User: The target is a PIN domain-containing protein from Asticcacaulis: MTAVLDSSAVLALLWREKGCDIVETYLRDAMISTINLAEVYTKCTERSVDPGVVASVLAKQSVTIVDFSAPQALLAGKLRQQTKALGLSLGDRACLAVAMMERATVVTADKPWANVGLNLKIVVIR

The starting binder is a nanobody: DVQLVESGGGLVQPGGSLRLSCAASESIPDYYFMAWYRQGPGEQRELVAVITRSGTTAYADSVKGRFTISRDNAKNMVYLLMSNLRPEDTAVYYCNRLAGNPWGQGTQVTVSS

Backbone model:
Amino acid sequence: MTAVLDSSAVLALLWREKGCDIVETYLRDAMISTINLAEVYTKCTERSVDPGVVASVLAKQSVTIVDFSAPQALLAGKLRQQTKALGLSLGDRACLAVAMMERATVVTADKPWANVGLNLKIVVIR
Amino acid sequence: DVQLVESGGGLVQPGGSLRLSCAASESIPDYYFMAWYRQGPGEQRELVAVITRSGTTAYADSVKGRFTISRDNAKNMVYLLMSNLRPEDTAVYYCNRLAGNPWGQGTQVTVSS
């Protein structure tokens, strides 16, 4: 089953946080938005991990990198109403937009996503 | 608590080769990313190479094409094969998980004629 990973799921894998083994099981046919990758690379920079090396690893995995498109931007904007009370950021809504358009399972480390009320399968890894 | 022991360093002439080894006290397979870093005199520690549990690798531009990282999960070993060594590769080399603590003592590589 195709999955889309949010930033927190990818970071859990990078830093070996609780639930990282679950993220690994989804890597084969996983997708990630370029918006969420920017967040990941920001965290890499903050920890003095060369984001170019991490980008090279991800490019060689079976992970599909999804550019953030105008249709995704519109959907992410529309999702504000349903997600505001849960505190989901623009990056979170970008991840959800990809998942809705691709009918993919969302993989996240953020518990509030379980209550988002969208017609999506959401795996919370911890 | 994983303890990391680096070995295989030494003095080598420019153009030479070395193979570094990293032994873990316990299960390297628990770490999806394993990496080699190096720290030259007066420099900050820099990421040199990374390898995933499945064997996917990536390298810093300064060593691409010359260094090869590998891992043997059954033996809890990570390796760095260094070829065509240059004086600027002189450093203490460390293995660790990505952005990990604590660090081992490292192994010194000196490239000099």
């Amino acid at each position: 089953m195709t999955a889309v990973l949010d930033s927190s799921a990818v970071l859990a894998l990078l830093w070996r946080e609780k639930g990282c083994d679950i993220v690994e099981t989804y890597l084969r046919d996983a997708m990630i938005s370029t918006i969420n990758l920017a967040e990941v690379y920001t965290k890499c920079t903050e920890r003095s991990v060369d984001p170019g090396v991490v980008a090279s690893v991800l490019a060689k995995q079976s992970v599909t990198i999804v550019d953030f498109s105008a249709p995704q931007a519109l959907l992410a904007g529309k999702l504000r109403q349903q997600t505001k009370a849960l505190g989901l950021s623009l990056g979170d809504r970008a991840c959800l937009a990809v998942a809705m358009m691709e009918r993919a399972t969302v993989v996240t480390a953020d518990k509030p996503w379980a209550n988002v009320g969208l017609n999506l399968k959401i795996v919370v890894i911890r | 608590d994983v303890q990391l022991v680096e070995s295989g360093g030494g003095l080598v002439q420019p153009g030479g080769s070395l193979r570094l080894s990293c032994a873990a006290s316990e299960s390297i397979p628990d770490y999806y990313f394993m990496a080699w870093y190096r720290q030259g005199p007066g420099e900050q520690r820099e990421l040199v190479a990374v390898i995933t549990r499945s064997g996917t690798t990536a390298y810093a531009d300064s060593v691409k094409g010359r260094f090869t990282i590998s891992r043997d999960n059954a033996k809890n070993m990570v390796y760095l094969l260094m070829s065509n060594l240059r004086p600027e590769d002189t450093a203490v080399y460390y293995c660790n998980r990505l952005a990990g603590n604590p660090w081992g003592q490292g192994t010194q590589v000196t490239v000099s004629s």

Where do they meet?

Expert: The structures and binding effects here all come from computation, with nothing measured in the laboratory. Residues are numbered sequentially along each chain, not by an antibody scheme.

The target offers a mostly helical, hydrophobic patch of Leu13, Leu14, Trp15, Leu27, Val53 and Val57, accompanied by polar Arg16, Glu24, Lys60 and Gln61. The nanobody engages it with all three binding loops, CDR1 to CDR3, and with framework residue Leu47.

User: What happens in the first round, with binder Val50 to Tyr?

Expert: The substitution is predicted to impair binding severely. Val50, in CDR2, rests against target Val53, and with tyrosine the nanobody has no reliable placement. A large phenol ring probably cannot fit where the compact valine sits. The starting design remains the current lead.

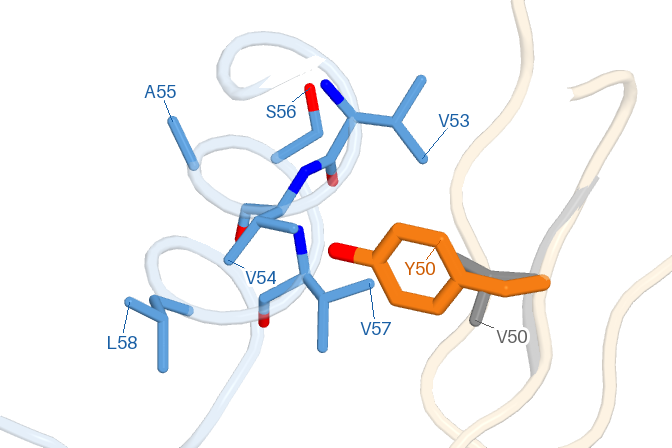
Val50 to Tyr is overlaid on the earlier pose, with the old side chain gray, the new one orange and target residues Val53 through Leu58 blue. Here and below, any dashes link polar atoms that lie close in one sampled model; a bond that most other predictions lack is treated as absent in the text.

User: What about Val50 to Leu with Leu98 to Ser?

Expert: Predicted affinity decreases sharply, and the pair is dropped. In the current lead, Val50 meets target Val53, while Leu98 in CDR3 lies against target Leu14, Trp15 and Val49. The variant's binding mode is uncertain. Crowding at position 50 or lost hydrophobic surface at 98 could each be responsible.

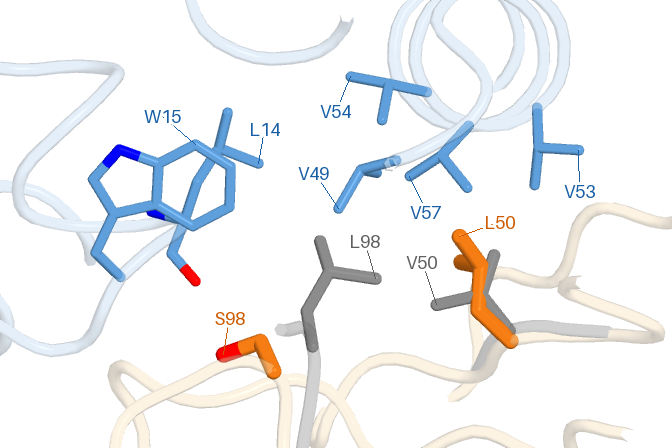
Val50 to Leu and Leu98 to Ser are overlaid on the earlier pose near target Leu14, Trp15, Val49 and Val53.

User: And Thr57 to Ser?

Expert: The modelled interaction gets stronger, making this the current lead. Both versions of this CDR2 residue hydrogen-bond to target Lys60 through the backbone, so the contacts do not explain why removing a methyl group helps.

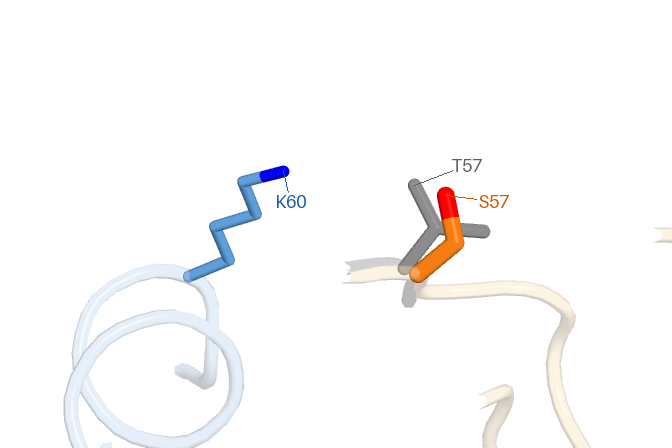
Thr57 to Ser is shown with target Lys60.

User: How does Phe33 to Thr fare?

Expert: The predicted effect is strongly negative, so Phe33 stays. Its ring projects from CDR1 onto target Leu13, Leu14 and Val57, whereas the threonine variant finds no dependable fit. A small, partly polar side chain likely cannot span those three hydrophobic residues.

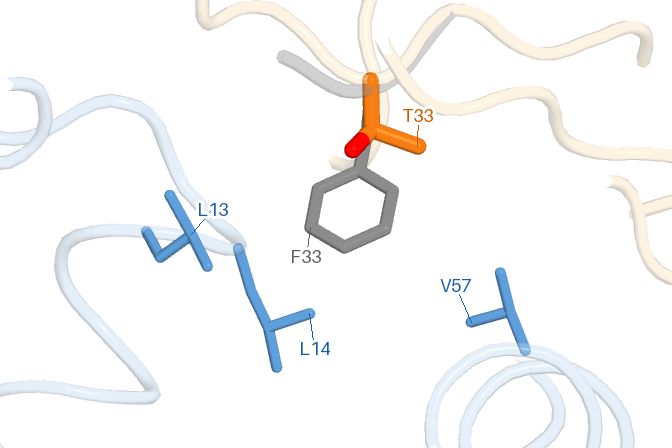
Phe33 to Thr is superimposed on the earlier pose beside target Leu13, Leu14 and Val57.

User: Suppose a round combines Ser57 to Asp, Tyr59 to Arg and Leu98 to Ser.

Expert: That variant is far inferior by the score and is set aside. Beforehand, Ser57 bonds to target Lys60, Tyr59 in CDR2 grazes target Val53, and Leu98 covers target Leu14, Trp15 and Val49. No trustworthy complex emerges afterwards. Serine at 98 now appears in two poor variants, which is suggestive, but neither isolates it.

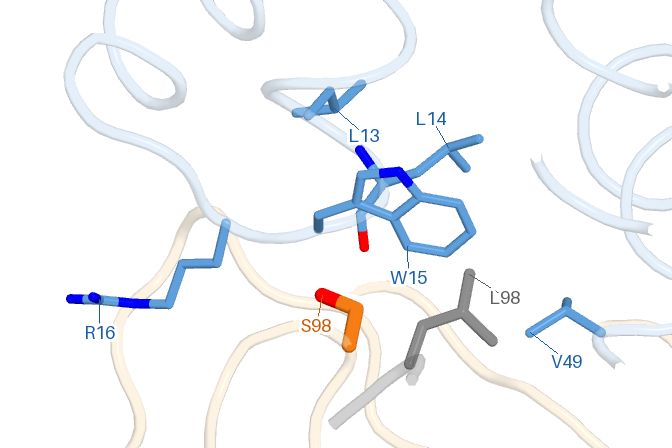
Leu98 to Ser is placed on the earlier pose near target Leu14, Trp15 and Val49.

User: What of Phe33 to Pro, Arg53 to Lys and Leu98 to Tyr?

Expert: Together they are predicted to impair binding greatly, and none is kept. Phe33 and Leu98 both touch target Leu14, and Arg53 in CDR2 forms a salt bridge with target Glu24. The new contacts cannot be assigned with confidence. Lysine preserves the charge, so the lost ring at 33 and added bulk at 98 are likelier causes.

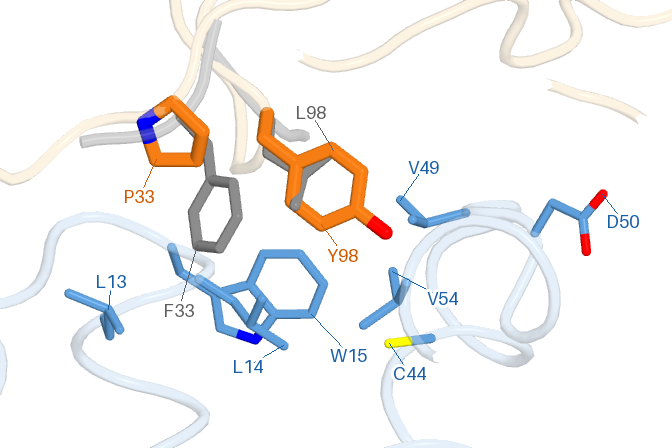
Phe33 to Pro and Leu98 to Tyr are overlaid on the earlier pose with target Leu13, Leu14, Trp15 and Val49.

User: And Phe33 to Asp alone?

Expert: The modelled interaction gets much weaker, so the current lead stands. The ring's fit against target Leu13, Leu14 and Val57 gives way to an unsettled complex. Burying a carboxylate among hydrocarbon side chains would presumably strip away its water without supplying a partner.

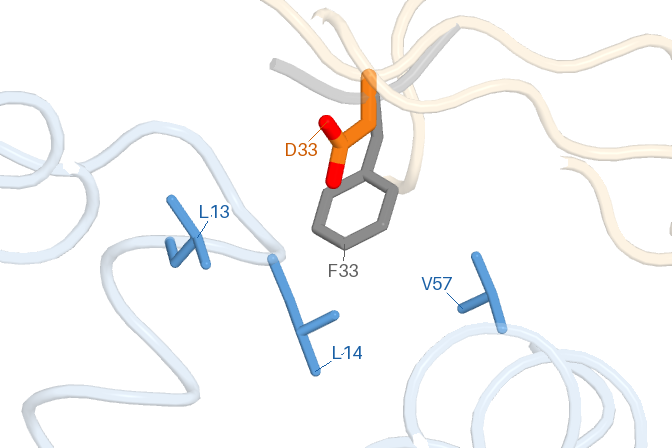
Phe33 to Asp is set on the earlier pose beside target Leu13, Leu14 and Val57.

User: What do Thr56 to Ile, Ala58 to Leu and Arg97 to Lys do?

Expert: Predicted affinity decreases steeply, and the set is discarded. In CDR2, Thr56 touches target Val57 and Lys60, and Ala58 sits against target Ser56 and Val57. Arg97 in CDR3 hydrogen-bonds to the backbone of target Trp15. The variant lacks a convincing orientation. Leucine may overfill the space at 58, though this round cannot separate the three.

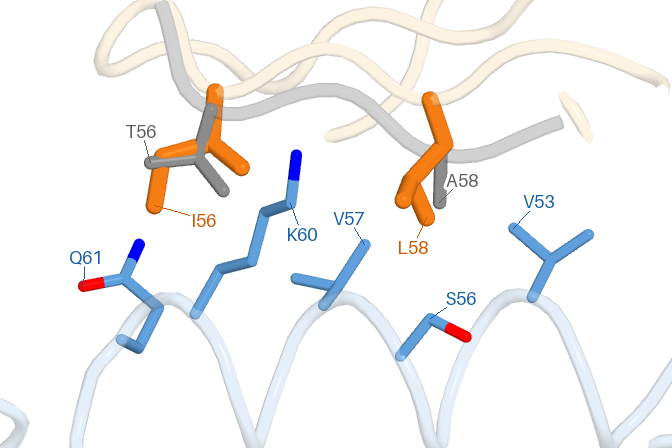
Ala58 to Leu and Thr56 to Ile appear with target Val53, Ser56, Val57, Lys60 and Gln61.

User: How about Tyr32 to His, Val50 to Asn and Leu98 to Pro?

Expert: The predicted effect is heavily negative, leaving the current lead in place. Tyr32 in CDR1 lies on target Leu13, Glu24 and Leu27 and hydrogen-bonds to target Gln61. Val50 contacts target Val53 and Val57, and Leu98 covers its hydrophobic patch. The variant cannot be placed reliably, plausibly because nonpolar packing suffers in all three loops at once.

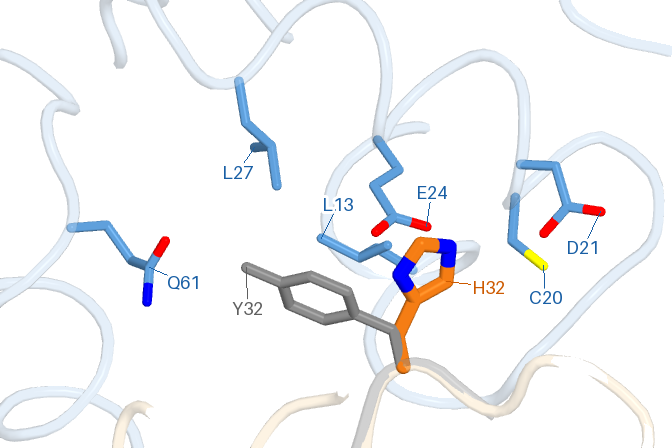
Tyr32 to His is overlaid on the earlier pose among target Leu13, Glu24, Leu27 and Gln61.

User: What about Thr56 to Ile with Ala99 to Gly?

Expert: This pair is predicted to improve binding and joins Ser57 in the current lead. Ile56 keeps threonine's contacts with target Val57 and Lys60 and also reaches Gln61. In CDR3, position 99 trades packing against target Trp15 for a backbone hydrogen bond to target Arg47, while Leu98 loses touch with target Leu14. Isoleucine's reach or glycine's flexibility could explain the gain.

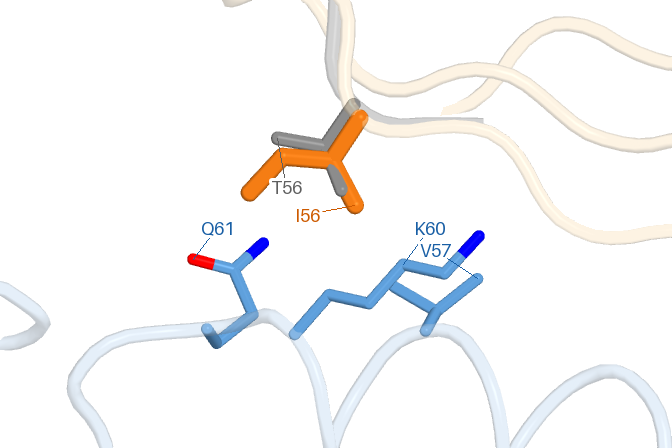
Thr56 to Ile is shown with target Val57, Lys60 and Gln61.

User: And Pro29 to Ser, Tyr32 to Phe and Asn101 to Lys?

Expert: The result is superior by the score, and all three carry forward. Phe32 retains the packing against target Leu13, Glu24 and Leu27 without the hydrogen bond to Gln61, so the hydroxyl seems dispensable. Positions 29 in CDR1 and 101 in CDR3 make no lasting target contact before or after. Ile56 also loses target Val57, and Leu98 loses target Trp15, so the contacts leave the gain unexplained.

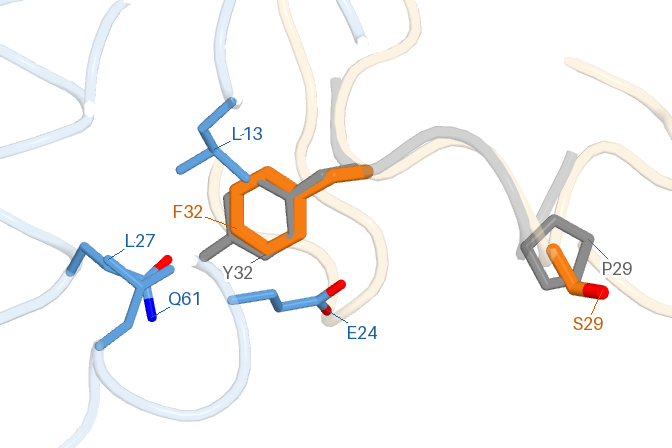
Tyr32 to Phe and Pro29 to Ser appear with target Leu13, Glu24, Leu27 and Gln61.

User: What does Phe33 to Ile do?

Expert: Predicted affinity decreases greatly, so phenylalanine is retained. Isoleucine only brushes target Leu14, where the ring spans Leu13, Leu14 and Val57. Leu98 regains target Trp15 and Gly99 bonds to target Arg47, but these do not compensate. Hydrophobicity alone appears insufficient without the ring's size and shape.

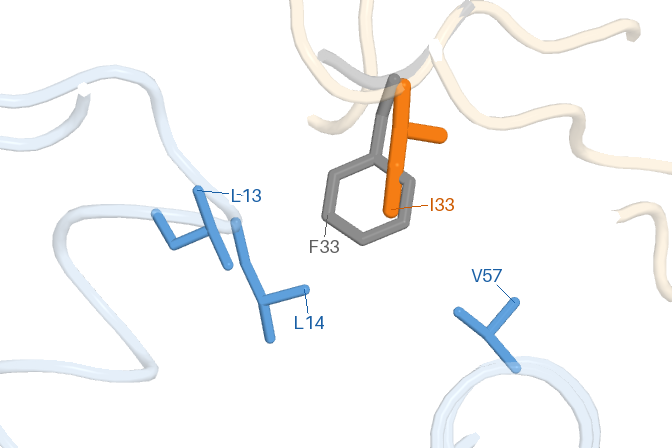
Phe33 to Ile is shown beside target Leu13, Leu14 and Val57.

User: Take Arg53 to Lys, Tyr59 to Phe and Arg97 to Gln.

Expert: Predicted affinity increases, and this becomes the current lead. Lys53 maintains the salt bridge to target Glu24, and Phe59 still just grazes target Val53. Gln97 gives up the bond to target Trp15 but stays against target Arg16, while Ala58 gains contact with target Val57. Removing a positive charge beside that arginine may ease repulsion, although no substitution can be credited individually.

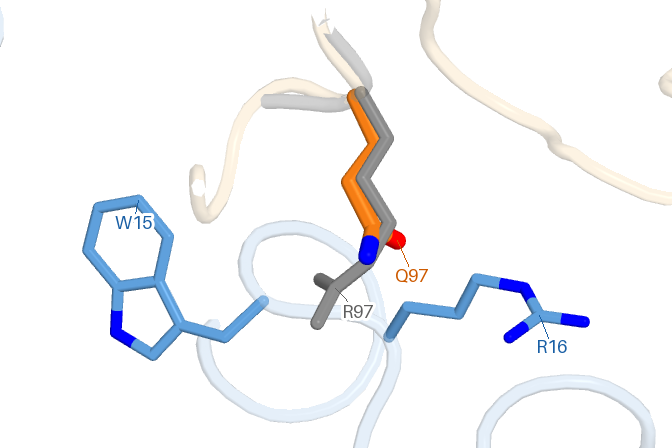
Arg97 to Gln appears with target Trp15 and Arg16.

User: And Tyr31 to Trp?

Expert: Predicted binding is essentially unchanged, so Tyr31 stays. Either ring at this CDR1 position leans on target Arg16. Lys53 adds packing against target Glu24 and Gln97 adds a hydrogen bond to target Arg16, without evident net benefit.

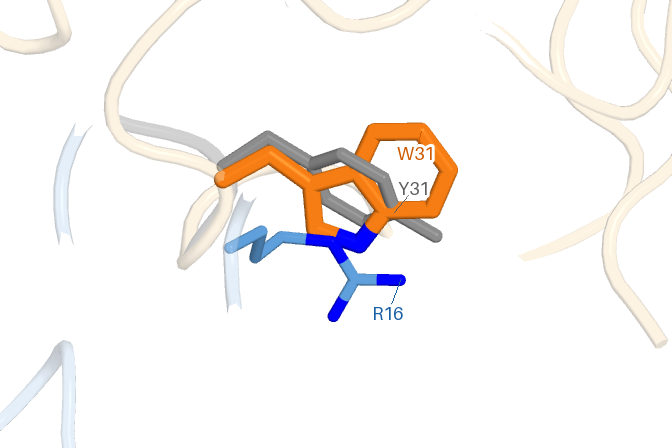
Tyr31 to Trp is shown beside target Arg16.

User: What follows from Asp30 to Glu, Phe32 to Lys and Val50 to Met?

Expert: The modelled interaction gets far weaker, and the current lead holds. Asp30 in CDR1 only skims target Arg16 and Glu24, but Phe32 rests on target Leu13, Glu24 and Leu27, and Val50 on target Val53 and Val57. No credible arrangement emerges for the variant. Swapping a ring for a charge at 32, or lengthening residue 50, could disrupt that packing.

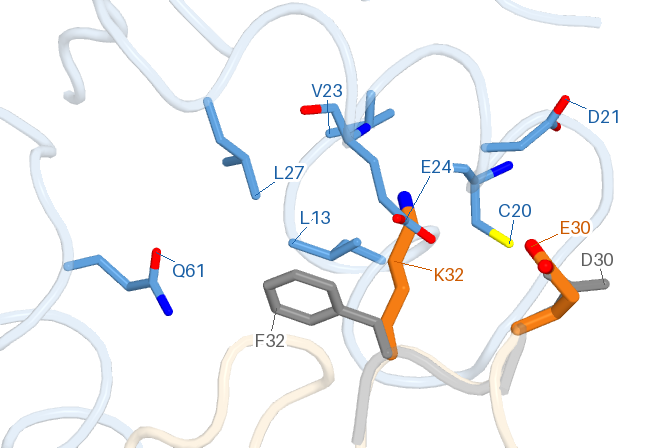
Phe32 to Lys and Asp30 to Glu are overlaid on the earlier pose near target Leu13, Glu24 and Leu27.

User: How about Thr52 to Arg, Gln97 to Met and Gly99 to Pro?

Expert: The combination is much inferior by the score and is not adopted. Thr52 in CDR2 scarcely reaches target Val57 and Gln61, whereas Arg52 forms a salt bridge with target Glu24, touches Leu27 and hydrogen-bonds to Gln61. Pro99 presses on target Leu14 and Trp15, which glycine only brushes, while Met97 loses target Arg16. The nanobody also sits differently, so the new contacts may come at the expense of overall fit.

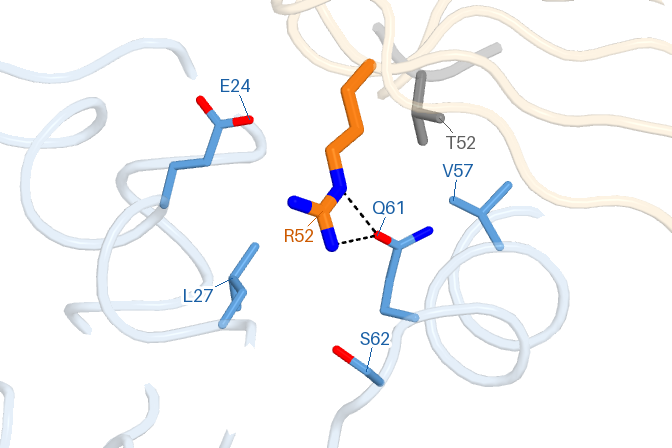
Thr52 to Arg appears with target Glu24, Leu27, Val57 and Gln61.

User: And Tyr31 to Asp with Gln97 to Asp?

Expert: The predicted effect is negative, so neither is kept. Both original residues lie against target Arg16. Asp31 forms a salt bridge with it, but Asp97 hardly touches it, and binder Lys101 brings a like charge close. Ile56 gains target Val57 as Ala58 loses it, and Leu98 gains target Trp15. The salt bridge perhaps cannot repay the lost packing and added repulsion.

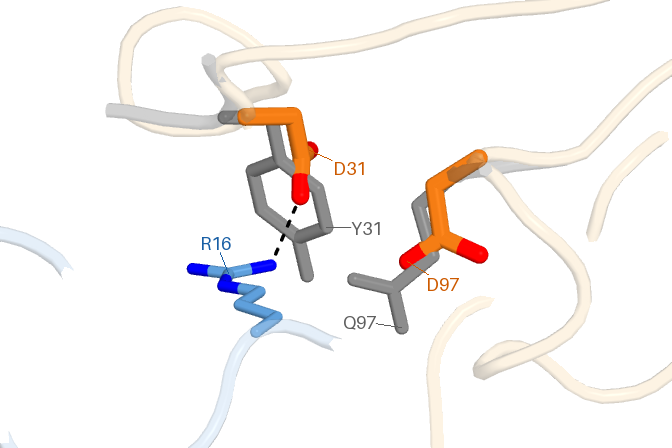
Tyr31 to Asp and Gln97 to Asp are shown with target Arg16.

User: What does Ala58 to Ser do?

Expert: The modelled interaction stays about level, and Ala58 remains. Serine preserves alanine's contacts with target Val53, Ser56 and Val57, adding hydrogen bonds to Ser56 and the Val53 backbone. These may merely offset the hydroxyl's lost bonds to water.

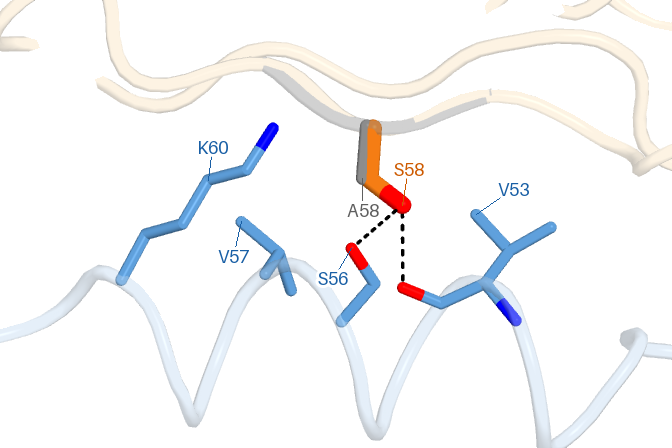
Ala58 to Ser appears with target Val53, Ser56, Val57 and Lys60.

User: Which design is best overall?

Expert: It is the current lead, far superior to the start by the score and with a confidently predicted interface. It carries Pro29 to Ser, Tyr32 to Phe, Arg53 to Lys, Thr56 to Ile, Thr57 to Ser, Tyr59 to Phe, Arg97 to Gln, Ala99 to Gly and Asn101 to Lys.

Its sequence is: DVQLVESGGGLVQPGGSLRLSCAASESISDYFFMAWYRQGPGEQRELVAVITKSGISAFADSVKGRFTISRDNAKNMVYLLMSNLRPEDTAVYYCNQLGGKPWGQGTQVTVSS

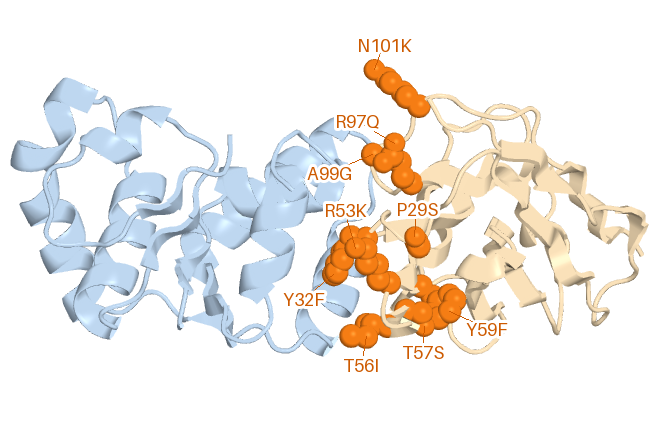
The final complex shows the target in pale blue and the binder in pale orange, with side chains that differ from the start as orange spheres.

User: What does this target want from a binder?

Expert: The predictions favor aromatic rings in CDR1: Phe33 on target Leu13, Leu14 and Val57, Phe32 on target Leu13, Glu24 and Leu27, and tyrosine or tryptophan at 31 against target Arg16. In CDR2 they favor compact residues facing target Val53 and Val57, namely valine at 50 and alanine or serine at 58. A positive charge at 53 pairs with target Glu24, while Ile56 and the Ser57 backbone meet target Lys60. In CDR3, Leu98 covers target Leu14 between neutral Gln97 and flexible Gly99, though support for these comes only from combined substitutions.

The predictions argue against removing the ring at 33 or crowding position 50 and, less directly, against replacing Leu98. They also disfavor salt bridges gained at the cost of existing packing or the nanobody's orientation.